Side-chain substitutions in a nanobody designed against ZapC

The chosen site on ZapC, a cell division protein from Gammaproteobacteria, poses a mixed chemical problem. An exposed strand with backbone groups available for hydrogen bonding lies beside a helix bearing both apolar and charged side chains. A binder must cover the apolar surface without leaving buried polar groups unpaired. All structures and changes in binding described here come from computation rather than experiment.

Target sequence: MLRPSERWYWTYCPTKDRLLLDISDDAQFCSPFAASQLISQPVQQALSMAEAEMFWAIDDSLQLLALPPTVRLEICLTALSSAFVLPQGHKSWYFQAYSEYSPKAFELVRLHGSNSQYALVVATEGQSSSCLLLGEVDTLAGKTLPRLHLLRLLNNRLLPLQQGAQYRQSA

Starting nanobody (VHH): EVQLVESGGGLVQAGGSLRLSCVASGINVRDNYAAWYRQPPGNERDWVATILPHLEMYADSVKGRFTVSRDNAKNTLYLQMNSLEPEDTATYYCWDLDNGIWGQGTLVTVSS

Folding the sequences together gives this model.
């Protein structure tokens, strides 16, 4: 798997209307985020040491899921790009409520809409967390959210991963 | 029920270009892991390129010359091959991770 480097650059591309990470001729990353969602529109902003540390912390968590290296890379880069996204209100009514739970940043959690799905916690703030969906989920509001969708949820919608549970690789 | 069908292979002179297509049925290419592989005559399959919704990756031997893309409306994956070399001669396959399915392959022959 490619290793994060100071020679990787964040750039907003007006033509695609997407935040990109310019990695090299080896790879191209196009985040799901358009200008209307971004705090700022970087121009050739080098990957920071803090972003590299975040990358490895997330990759370590993803090892629990036995995903291919390329899939883990896409998740890591999408998670890093989420730091550029404007704060959002929570969408907690999309998922079932449970007991209070305080996740750690970069932890894997489970969500229950109409179906169950894994998510990655990319940031925590008080009683809510920003979560990146690791697969498609049908919400309790009748809406289907895609893989790698970013949303903010109250922590009582999150469930910890059960240790030792068999993870099934899915679309 | 799930099928991948490659097309667009053929004979081309060195320096030329080809575009390969992989039409999927029974699956949606929009959100899936897909890859192109190639098998040179008498050799094992080699990875060429990977395309995910937000990430594209290329083997060292093809970077700068090959480009992967998708057309979600046609449920089709593409491999654009430019500046072809005789070493690019191979049967090209598309592959879908979620179902572990290969296409039948399309032969590309690059003559000097």
């Amino acid at each position: 798997m490619l290793r994060p480097s100071e020679r990787w650059y964040w750039t907003y591309c007006p033509t695609k209307d997407r935040l990109l990470l310019d990695i090299s001729d080896d790879a191209q990353f196009c985040s799901p985020f358009a200008a209307s969602q971004l705090i700022s529109q970087p121009v050739q902003q080098a990957l920071s040491m803090a972003e590299a540390e975040m990358f490895w912390a997330i990759d370590d968590s993803l090892q629990l899921l036995a995903l291919p290296p390329t899939v883990r890379l896409e998740i890591c880069l999408t998670a890093l790009s989420s730091a550029f996204v404007l704060p959002q209100g929570h969408k907690s009514w999309y998922f079932q409520a449970y007991s209070e739970y305080s996740p750690k940043a970069f932890e894997l959690v489970r969500l229950h809409g109409s179906n169950s799905q894994y998510a990655l916690v990319v940031a925590t703030e008080g009683q809510s967390s920003s979560c990146l969906l690791l697969g498609e989920v049908d919400t309790l509001a009748g809406k289907t959210l895609p893989r790698l969708h970013l949303l903010r949820l109250l922590n009582n919608r999150l469930l910890p991963l059960q240790q030792g549970a068999q993870y099934r690789q899915s679309a | 029920e799930v099928q991948l069908v490659e097309s667009g292979g053929g004979l081309v002179q060195a320096g030329g270009s080809l575009r390969l297509s992989c039409v999927a049925s029974g699956i949606n290419v929009r959100d899936n892991y897909a890859a192109w592989y190639r098998q040179p005559p008498g050799n094992e399959r080699d990875w060429v390129a990977t395309i995910l919704p937000h990430l594209e990756m290329y083997a060292d031997s093809v970077k700068g010359r090959f480009t992967v893309s998708r057309d979600n409306a046609k449920n089709t994956l593409y491999l654009q091959m430019n500046s072809l070399e005789p070493e690019d001669t191979a049967t090209y396959y598309c592959w879908d991770l979620d179902n572990g399915i290969w296409g039948q392959g399309t032969l590309v022959t690059v003559s000097s």

Residues are numbered sequentially along each chain, not by an antibody scheme. In the starting model, the nanobody's CDR2 runs alongside the target strand, with binder His54, Glu56 and Tyr58 forming backbone hydrogen bonds to target Cys30, Gln28 and Asp26, respectively. Binder Tyr33, Thr50, Leu52, Leu55 and Met57 rest against the helix that includes target Thr70 to Glu74. Each design below alters the nanobody and is compared with the best design so far.

1. With E56F/M57K in CDR2, predicted binding is much weaker than at the start. Glu56 pairs its backbone with target Gln28, while Met57 lies against target Leu2, Thr70 and Leu73. The variant cannot be placed reliably on the target, so its contacts are unknown. A lysine charge in that largely apolar patch is a plausible cost, although the phenylalanine may also contribute.

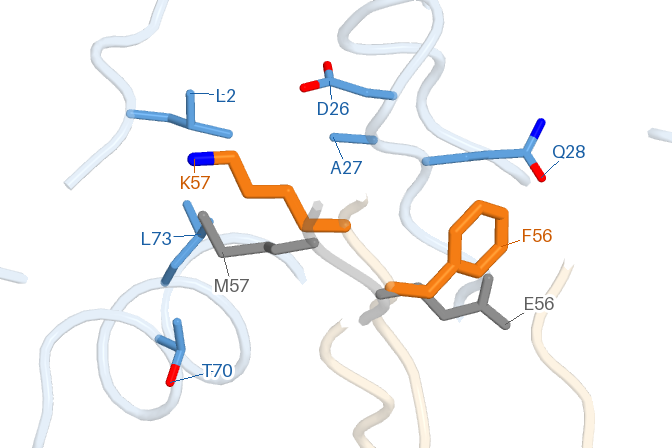
E56F/M57K near target Leu2, Gln28, Thr70 and Leu73, with old side chains in gray, new ones in orange and target residues in blue, as in all the close-ups. These views use one predicted model apiece and draw its polar contacts as dashes; the text follows the consensus of the predictions, so the two can differ.

2. N32S in CDR1 raises predicted affinity and is carried forward. Asn32 only grazes target Ala171, and Ser32 has no persistent target contact. The difference appears next door, where binder Tyr33 now lies against target Arg147 and hydrogen bonds to it. The smaller residue may let the loop settle so that the tyrosine reaches the arginine, an indirect effect.

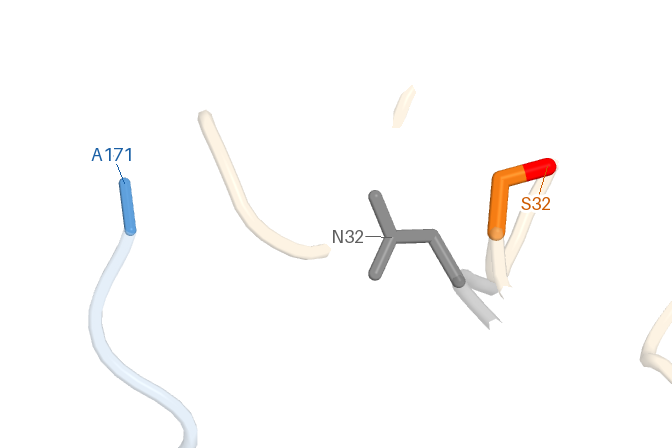
N32S, shown with target Ala171.

3. L52G/N99F scores far below the best design so far. Leu52 in CDR2 covers target Thr70, Val71 and Glu74, whereas Asn99 in CDR3 just brushes target Ala171. No dependable binding geometry emerges for the variant. Glycine removes the side chain that meets the helix and makes the loop more flexible, so it is the likelier cause, but the two substitutions are not separated.

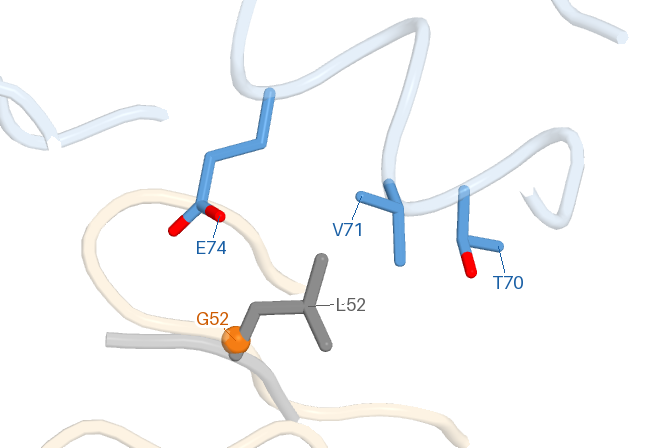
L52G overlaid on the earlier design's pose, with target Thr70, Val71 and Glu74.

4. Y33G/L55R is expected to be a much weaker binder. Tyr33 in CDR1 bridges target Val71 and Arg147, and Leu55 in CDR2 sits between Phe29 of the target strand and Leu73 and Glu74 of the helix. The variant's position on the target is uncertain. Losing the aromatic ring or pushing a charged guanidinium group into a mostly hydrophobic space could each account for the result.

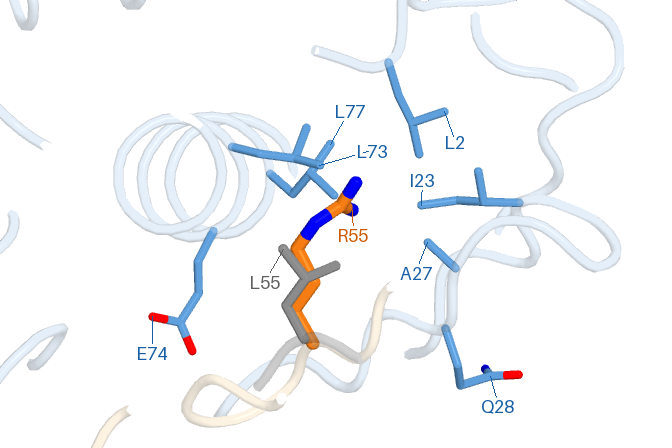
L55R overlaid on the earlier design's pose, with target Ala27, Leu73, Glu74 and Leu77.

5. For D98N in CDR3, predicted affinity is far lower. Asp98 makes only marginal contact with target Gln169, yet the asparagine variant yields no reliable complex. The contacts do not explain so large an effect. Because the substitution keeps the shape and removes the negative charge, that charge may matter to the loop's conformation or to longer-range attraction.

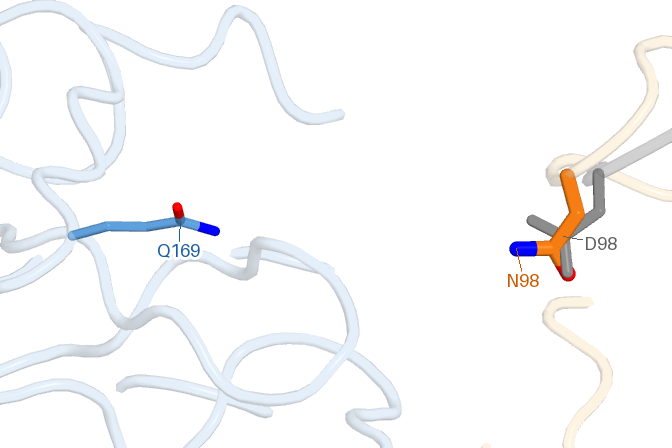
D98N, shown with target Gln169.

6. A34L/M57I is superior by the score and becomes the best design so far. Neither alanine nor leucine at CDR1 position 34 holds a contact with the target. In CDR2, Ile57 retains the methionine's contact with target Leu2 and adds Ala27, but gives up Thr70 and Leu73 in this model. A stiffer, β-branched side chain may suit this strand-like segment, and Leu34 may improve the nanobody's internal packing. Neither can be credited alone.

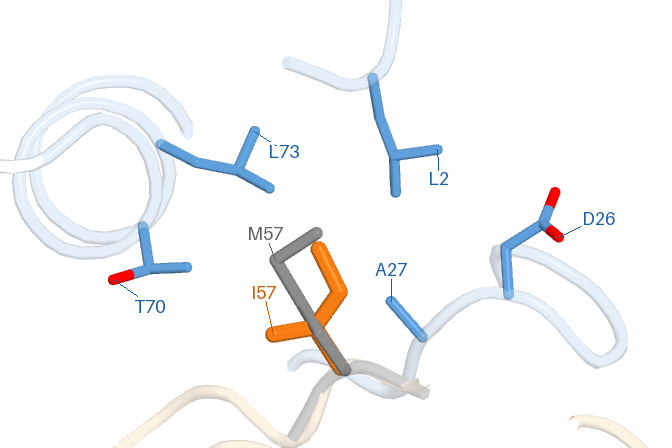
M57I, shown with target Leu2, Ala27, Thr70 and Leu73.

7. L55A makes predicted binding much weaker. Leu55 fills the space bordered by target Phe29, Leu73 and Glu74, and with alanine there the complex is no longer modelled with confidence. This single substitution isolates the position. A methyl group is probably too short to bridge strand and helix, which suggests that the leucine's hydrophobic bulk anchors the interface.

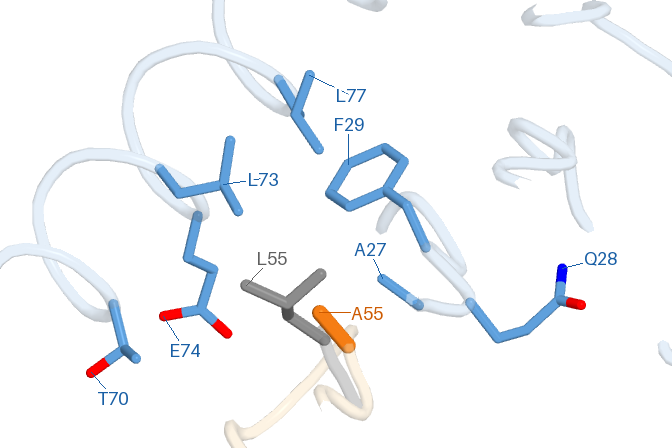
L55A overlaid on the earlier design's pose, with target Phe29, Leu73, Glu74 and Leu77.

8. Y33L/L52V is markedly inferior by the score. In the best design so far, Tyr33 touches target Val71 and hydrogen bonds to Arg147, while Leu52 rests on target Thr70 and Glu74. The variant has no well-defined placement. Both replacements are hydrophobic, but leucine lacks the tyrosine's flat ring and hydroxyl, and valine has less reach than leucine. Apolar character alone appears insufficient at one or both positions.

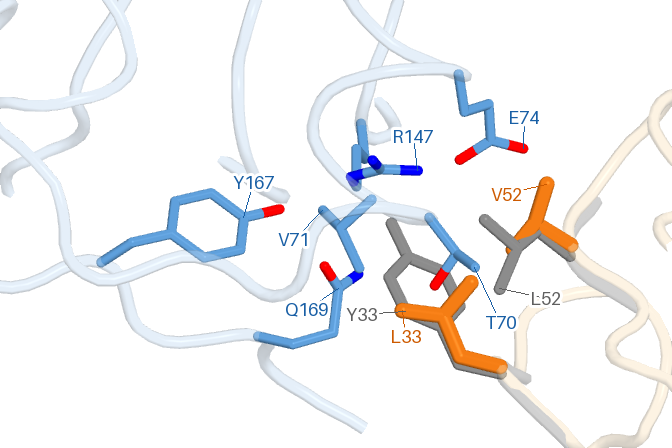
Y33L/L52V overlaid on the earlier design's pose, with target Thr70, Val71, Glu74 and Arg147.

9. With L55G/L97I, predicted affinity is far lower. Glycine removes the side chain that meets target Phe29, Leu73 and Glu74, whereas the CDR3 substitution exchanges isomers at a position that only skims target Pro68. No trustworthy complex is obtained. Given the result for L55A, emptying position 55 is probably enough to explain the loss, leaving the effect of Ile97 unknown.

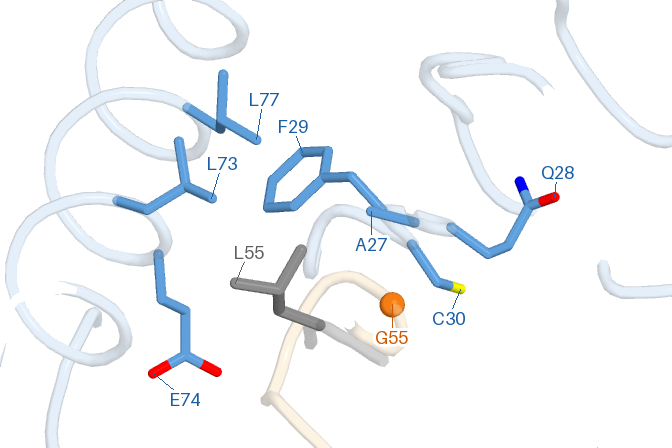
L55G overlaid on the earlier design's pose, with target Phe29, Leu73, Glu74 and Leu77.

10. H54Y/E56T in CDR2 scores about level with the best design so far and is not kept. Like histidine, Tyr54 lies against target Phe29, Pro32, Glu74 and Leu148 and keeps its backbone hydrogen bonds to Cys30 and Glu74. It loses the side-chain bond to the Cys30 backbone, which the larger ring may offset. Thr56 preserves the backbone pairing with target Gln28, and binder Ile57 picks up contact with target Thr70.

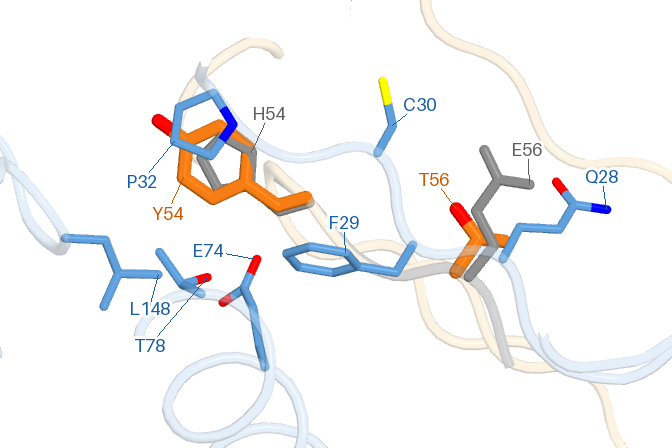
H54Y/E56T, shown with target Gln28, Phe29, Cys30, Pro32, Glu74 and Leu148.

11. P53Y in CDR2 is expected to bind much more weakly. Pro53 makes only slight contact with target Glu74, and the tyrosine variant finds no convincing placement. Little direct contact is at stake, so the large, rigid ring may crowd the target or disturb the turn that presents binder His54 and Leu55.

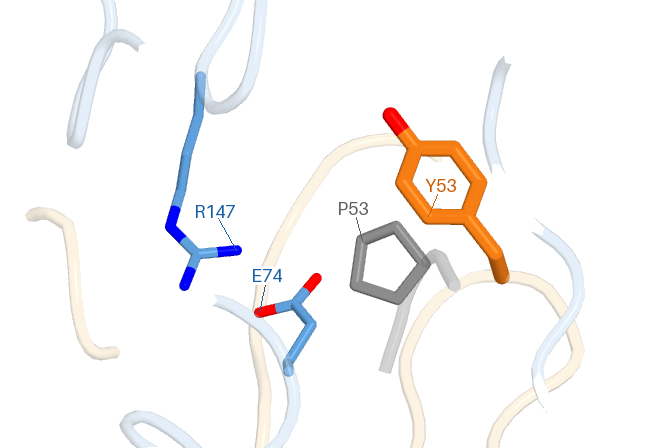
P53Y, shown with target Glu74 and Arg147.

12. P53I gives stronger predicted binding and is carried forward. Ile53 reaches target Leu148, and its backbone hydrogen bonds to target Glu74, which proline, lacking an amide hydrogen, cannot do. Glu74 also gains bonds from the binder's Leu55 backbone and from Tyr33, which gives up its bond to target Arg147. That arginine now bonds to the backbone of binder Asp31. Tyrosine has an amide hydrogen too, so the gain probably depends on combining this donor with a side chain that fits.

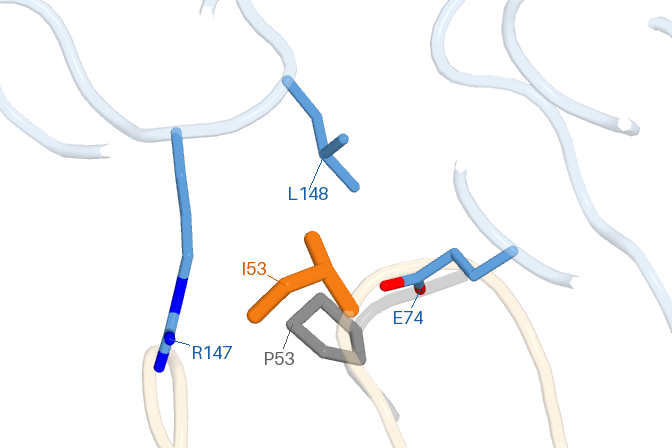
P53I, shown with target Glu74, Arg147 and Leu148.

13. E56T/L97M leaves predicted affinity essentially unchanged and is not adopted. Thr56 keeps the backbone bond to target Gln28. In CDR3, Leu97 rests on target Pro68 in the current model, whereas Met97 only brushes Pro68, Thr70 and Val71. Binder Tyr33 and Ile53 gain contact with target Glu74 and Arg147, respectively, while binder Ile57 loses target Leu2 and Ala27. These small shifts may cancel.

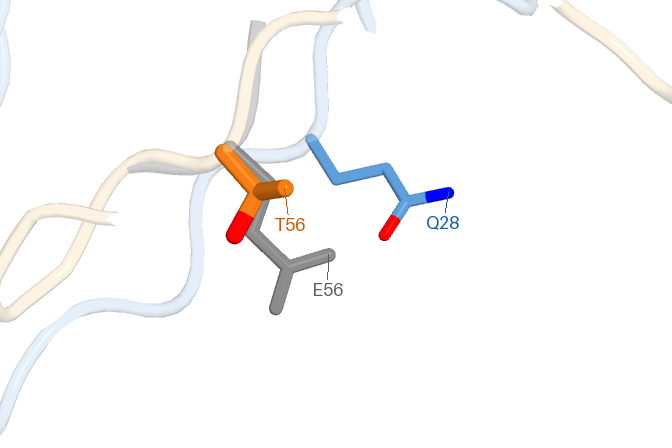
E56T, shown with target Gln28.

14. L52R/I57V in CDR2 scores far below the best design so far. Leu52 lies on target Thr70 and Glu74, and Ile57 touches target Leu2, Ala27 and Thr70. The variant cannot be positioned with any certainty. Arginine might seem a good partner for Glu74, but that carboxylate is already engaged, and a long charged side chain may fit poorly against the helix. The shorter valine could also lose packing.

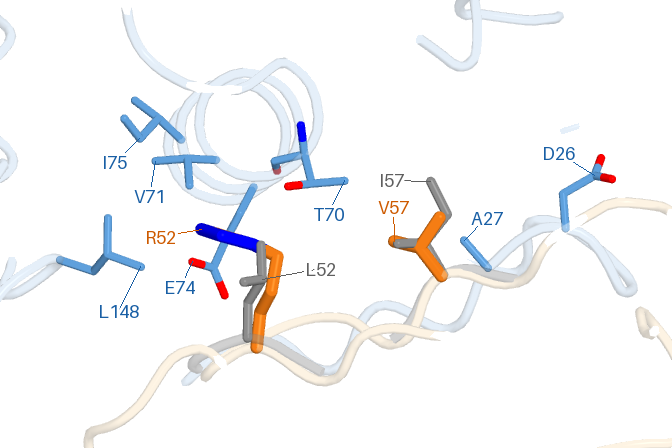
L52R/I57V overlaid on the earlier design's pose, with target Ala27, Thr70, Val71 and Glu74.

15. Predicted binding is much weaker for Y33E/I57L. Tyr33 covers target Val71 and Arg147 and hydrogen bonds to Glu74, while Ile57 meets target Leu2, Ala27 and Thr70. Contacts cannot be assigned reliably for the variant. Glutamate could attract Arg147, but it removes the ring and would bring a like charge toward Glu74. That seems more disruptive than exchanging isoleucine for leucine, although the pair does not establish it.

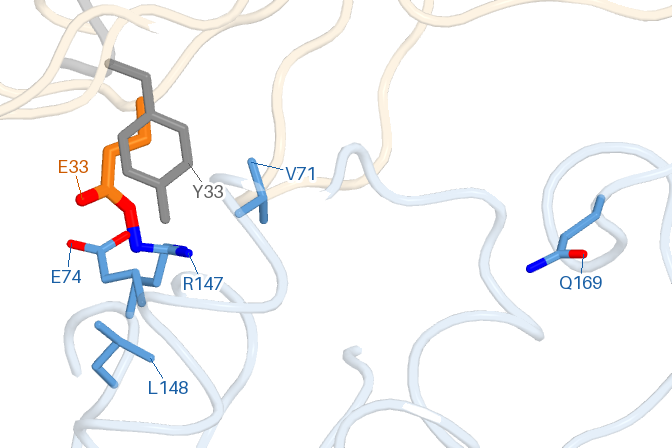
Y33E, shown with target Val71, Glu74 and Arg147.

16. E56T on its own scores about the same, and Glu56 is retained. Both residues make the same backbone hydrogen bond to target Gln28, while binder Ile57 loses contact with target Leu2 and Ala27 at no evident cost. Position 56 therefore appears to contribute through its main chain, with no need for the glutamate's charge.

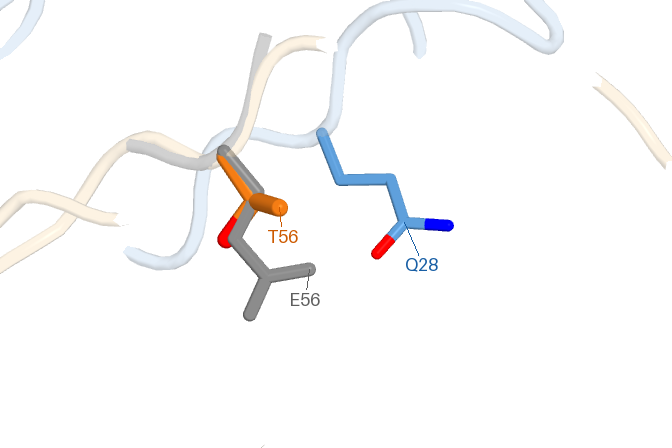
E56T, shown with target Gln28.

17. With L97M alone, predicted affinity is comparable, and Leu97 stays. Methionine trades the leucine's packing against target Pro68 for glancing contacts with Pro68, Thr70 and Val71. Binder Ile57 again loses target Leu2 and Ala27. This CDR3 position seems peripheral enough to accept either apolar side chain.

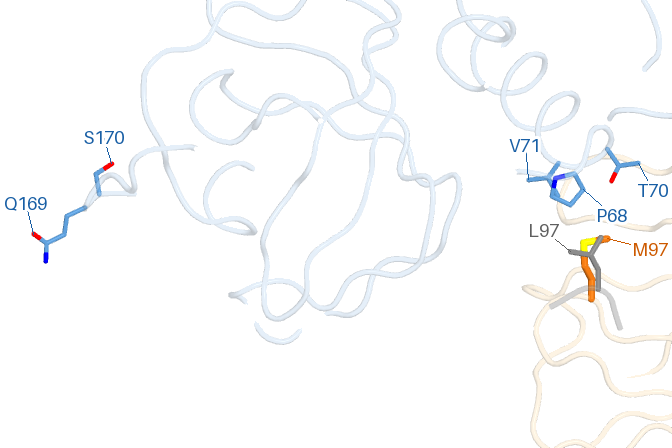
L97M, shown with target Pro68, Thr70 and Val71.

18. I53L/H54Y in CDR2 scores above the best design so far and is kept. Leu53 preserves the backbone bond to target Glu74 and the contact with Leu148, and also lies against Arg147. Tyr54 retains target Phe29, Pro32 and Leu148 and its backbone bonds to Cys30 and Glu74. It exchanges packing on Glu74 for Thr78 and lacks the histidine's side-chain bond to Cys30. The near-neutral result for H54Y/E56T hints that the gain comes from leucine or from the two residues fitting together, but neither is tested alone.

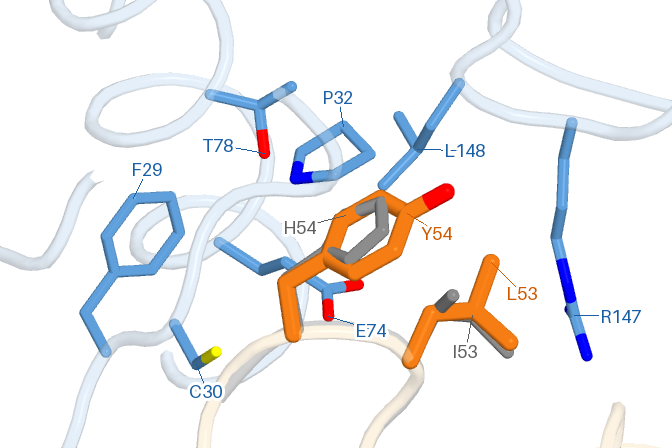
I53L/H54Y, shown with target Phe29, Cys30, Pro32, Glu74, Thr78, Arg147 and Leu148.

Design 18 is the best overall. It carries N32S/A34L/P53L/H54Y/M57I relative to the starting nanobody, its predicted binding is much stronger, and its interface is modelled with confidence.

Final nanobody: EVQLVESGGGLVQAGGSLRLSCVASGINVRDSYLAWYRQPPGNERDWVATILLYLEIYADSVKGRFTVSRDNAKNTLYLQMNSLEPEDTATYYCWDLDNGIWGQGTLVTVSS

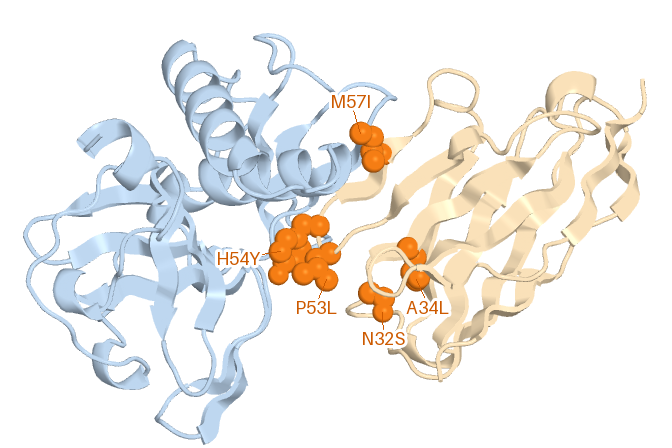
The whole final complex, with the target in pale blue, the binder in pale orange and side chains that differ from the start as orange spheres.

Against this site, the predictions favor a CDR2 that pairs with the target strand and fills the space between strand and helix. Binder positions 54, 56 and 58 supply backbone bonds to target Cys30, Gln28 and Asp26, and position 56 accepts either glutamate or threonine. Leu55 is the best-supported hydrophobic anchor, against target Phe29 and Leu73. Position 53 favors leucine or isoleucine, offering a backbone donor to target Glu74 and an aliphatic side chain to Leu148. Position 54 suits an aromatic ring beside target Phe29 and Pro32.

Along the helix, the predictions favor keeping binder Tyr33, Leu52 and an apolar residue such as isoleucine at 57, although this evidence comes from paired substitutions. A small serine is favored at position 32. Asp98 is also worth keeping: it forms a salt bridge with target Arg147 in the final model, as binder Lys63 does with target Asp26. The changes to avoid are shrinking Leu55, placing tyrosine at 53 and replacing Asp98 with asparagine. Less certainly, the predictions also disfavor smaller side chains at 33 and 52, and charged ones at 33, 52, 55 or 57, even where an opposite charge lies nearby.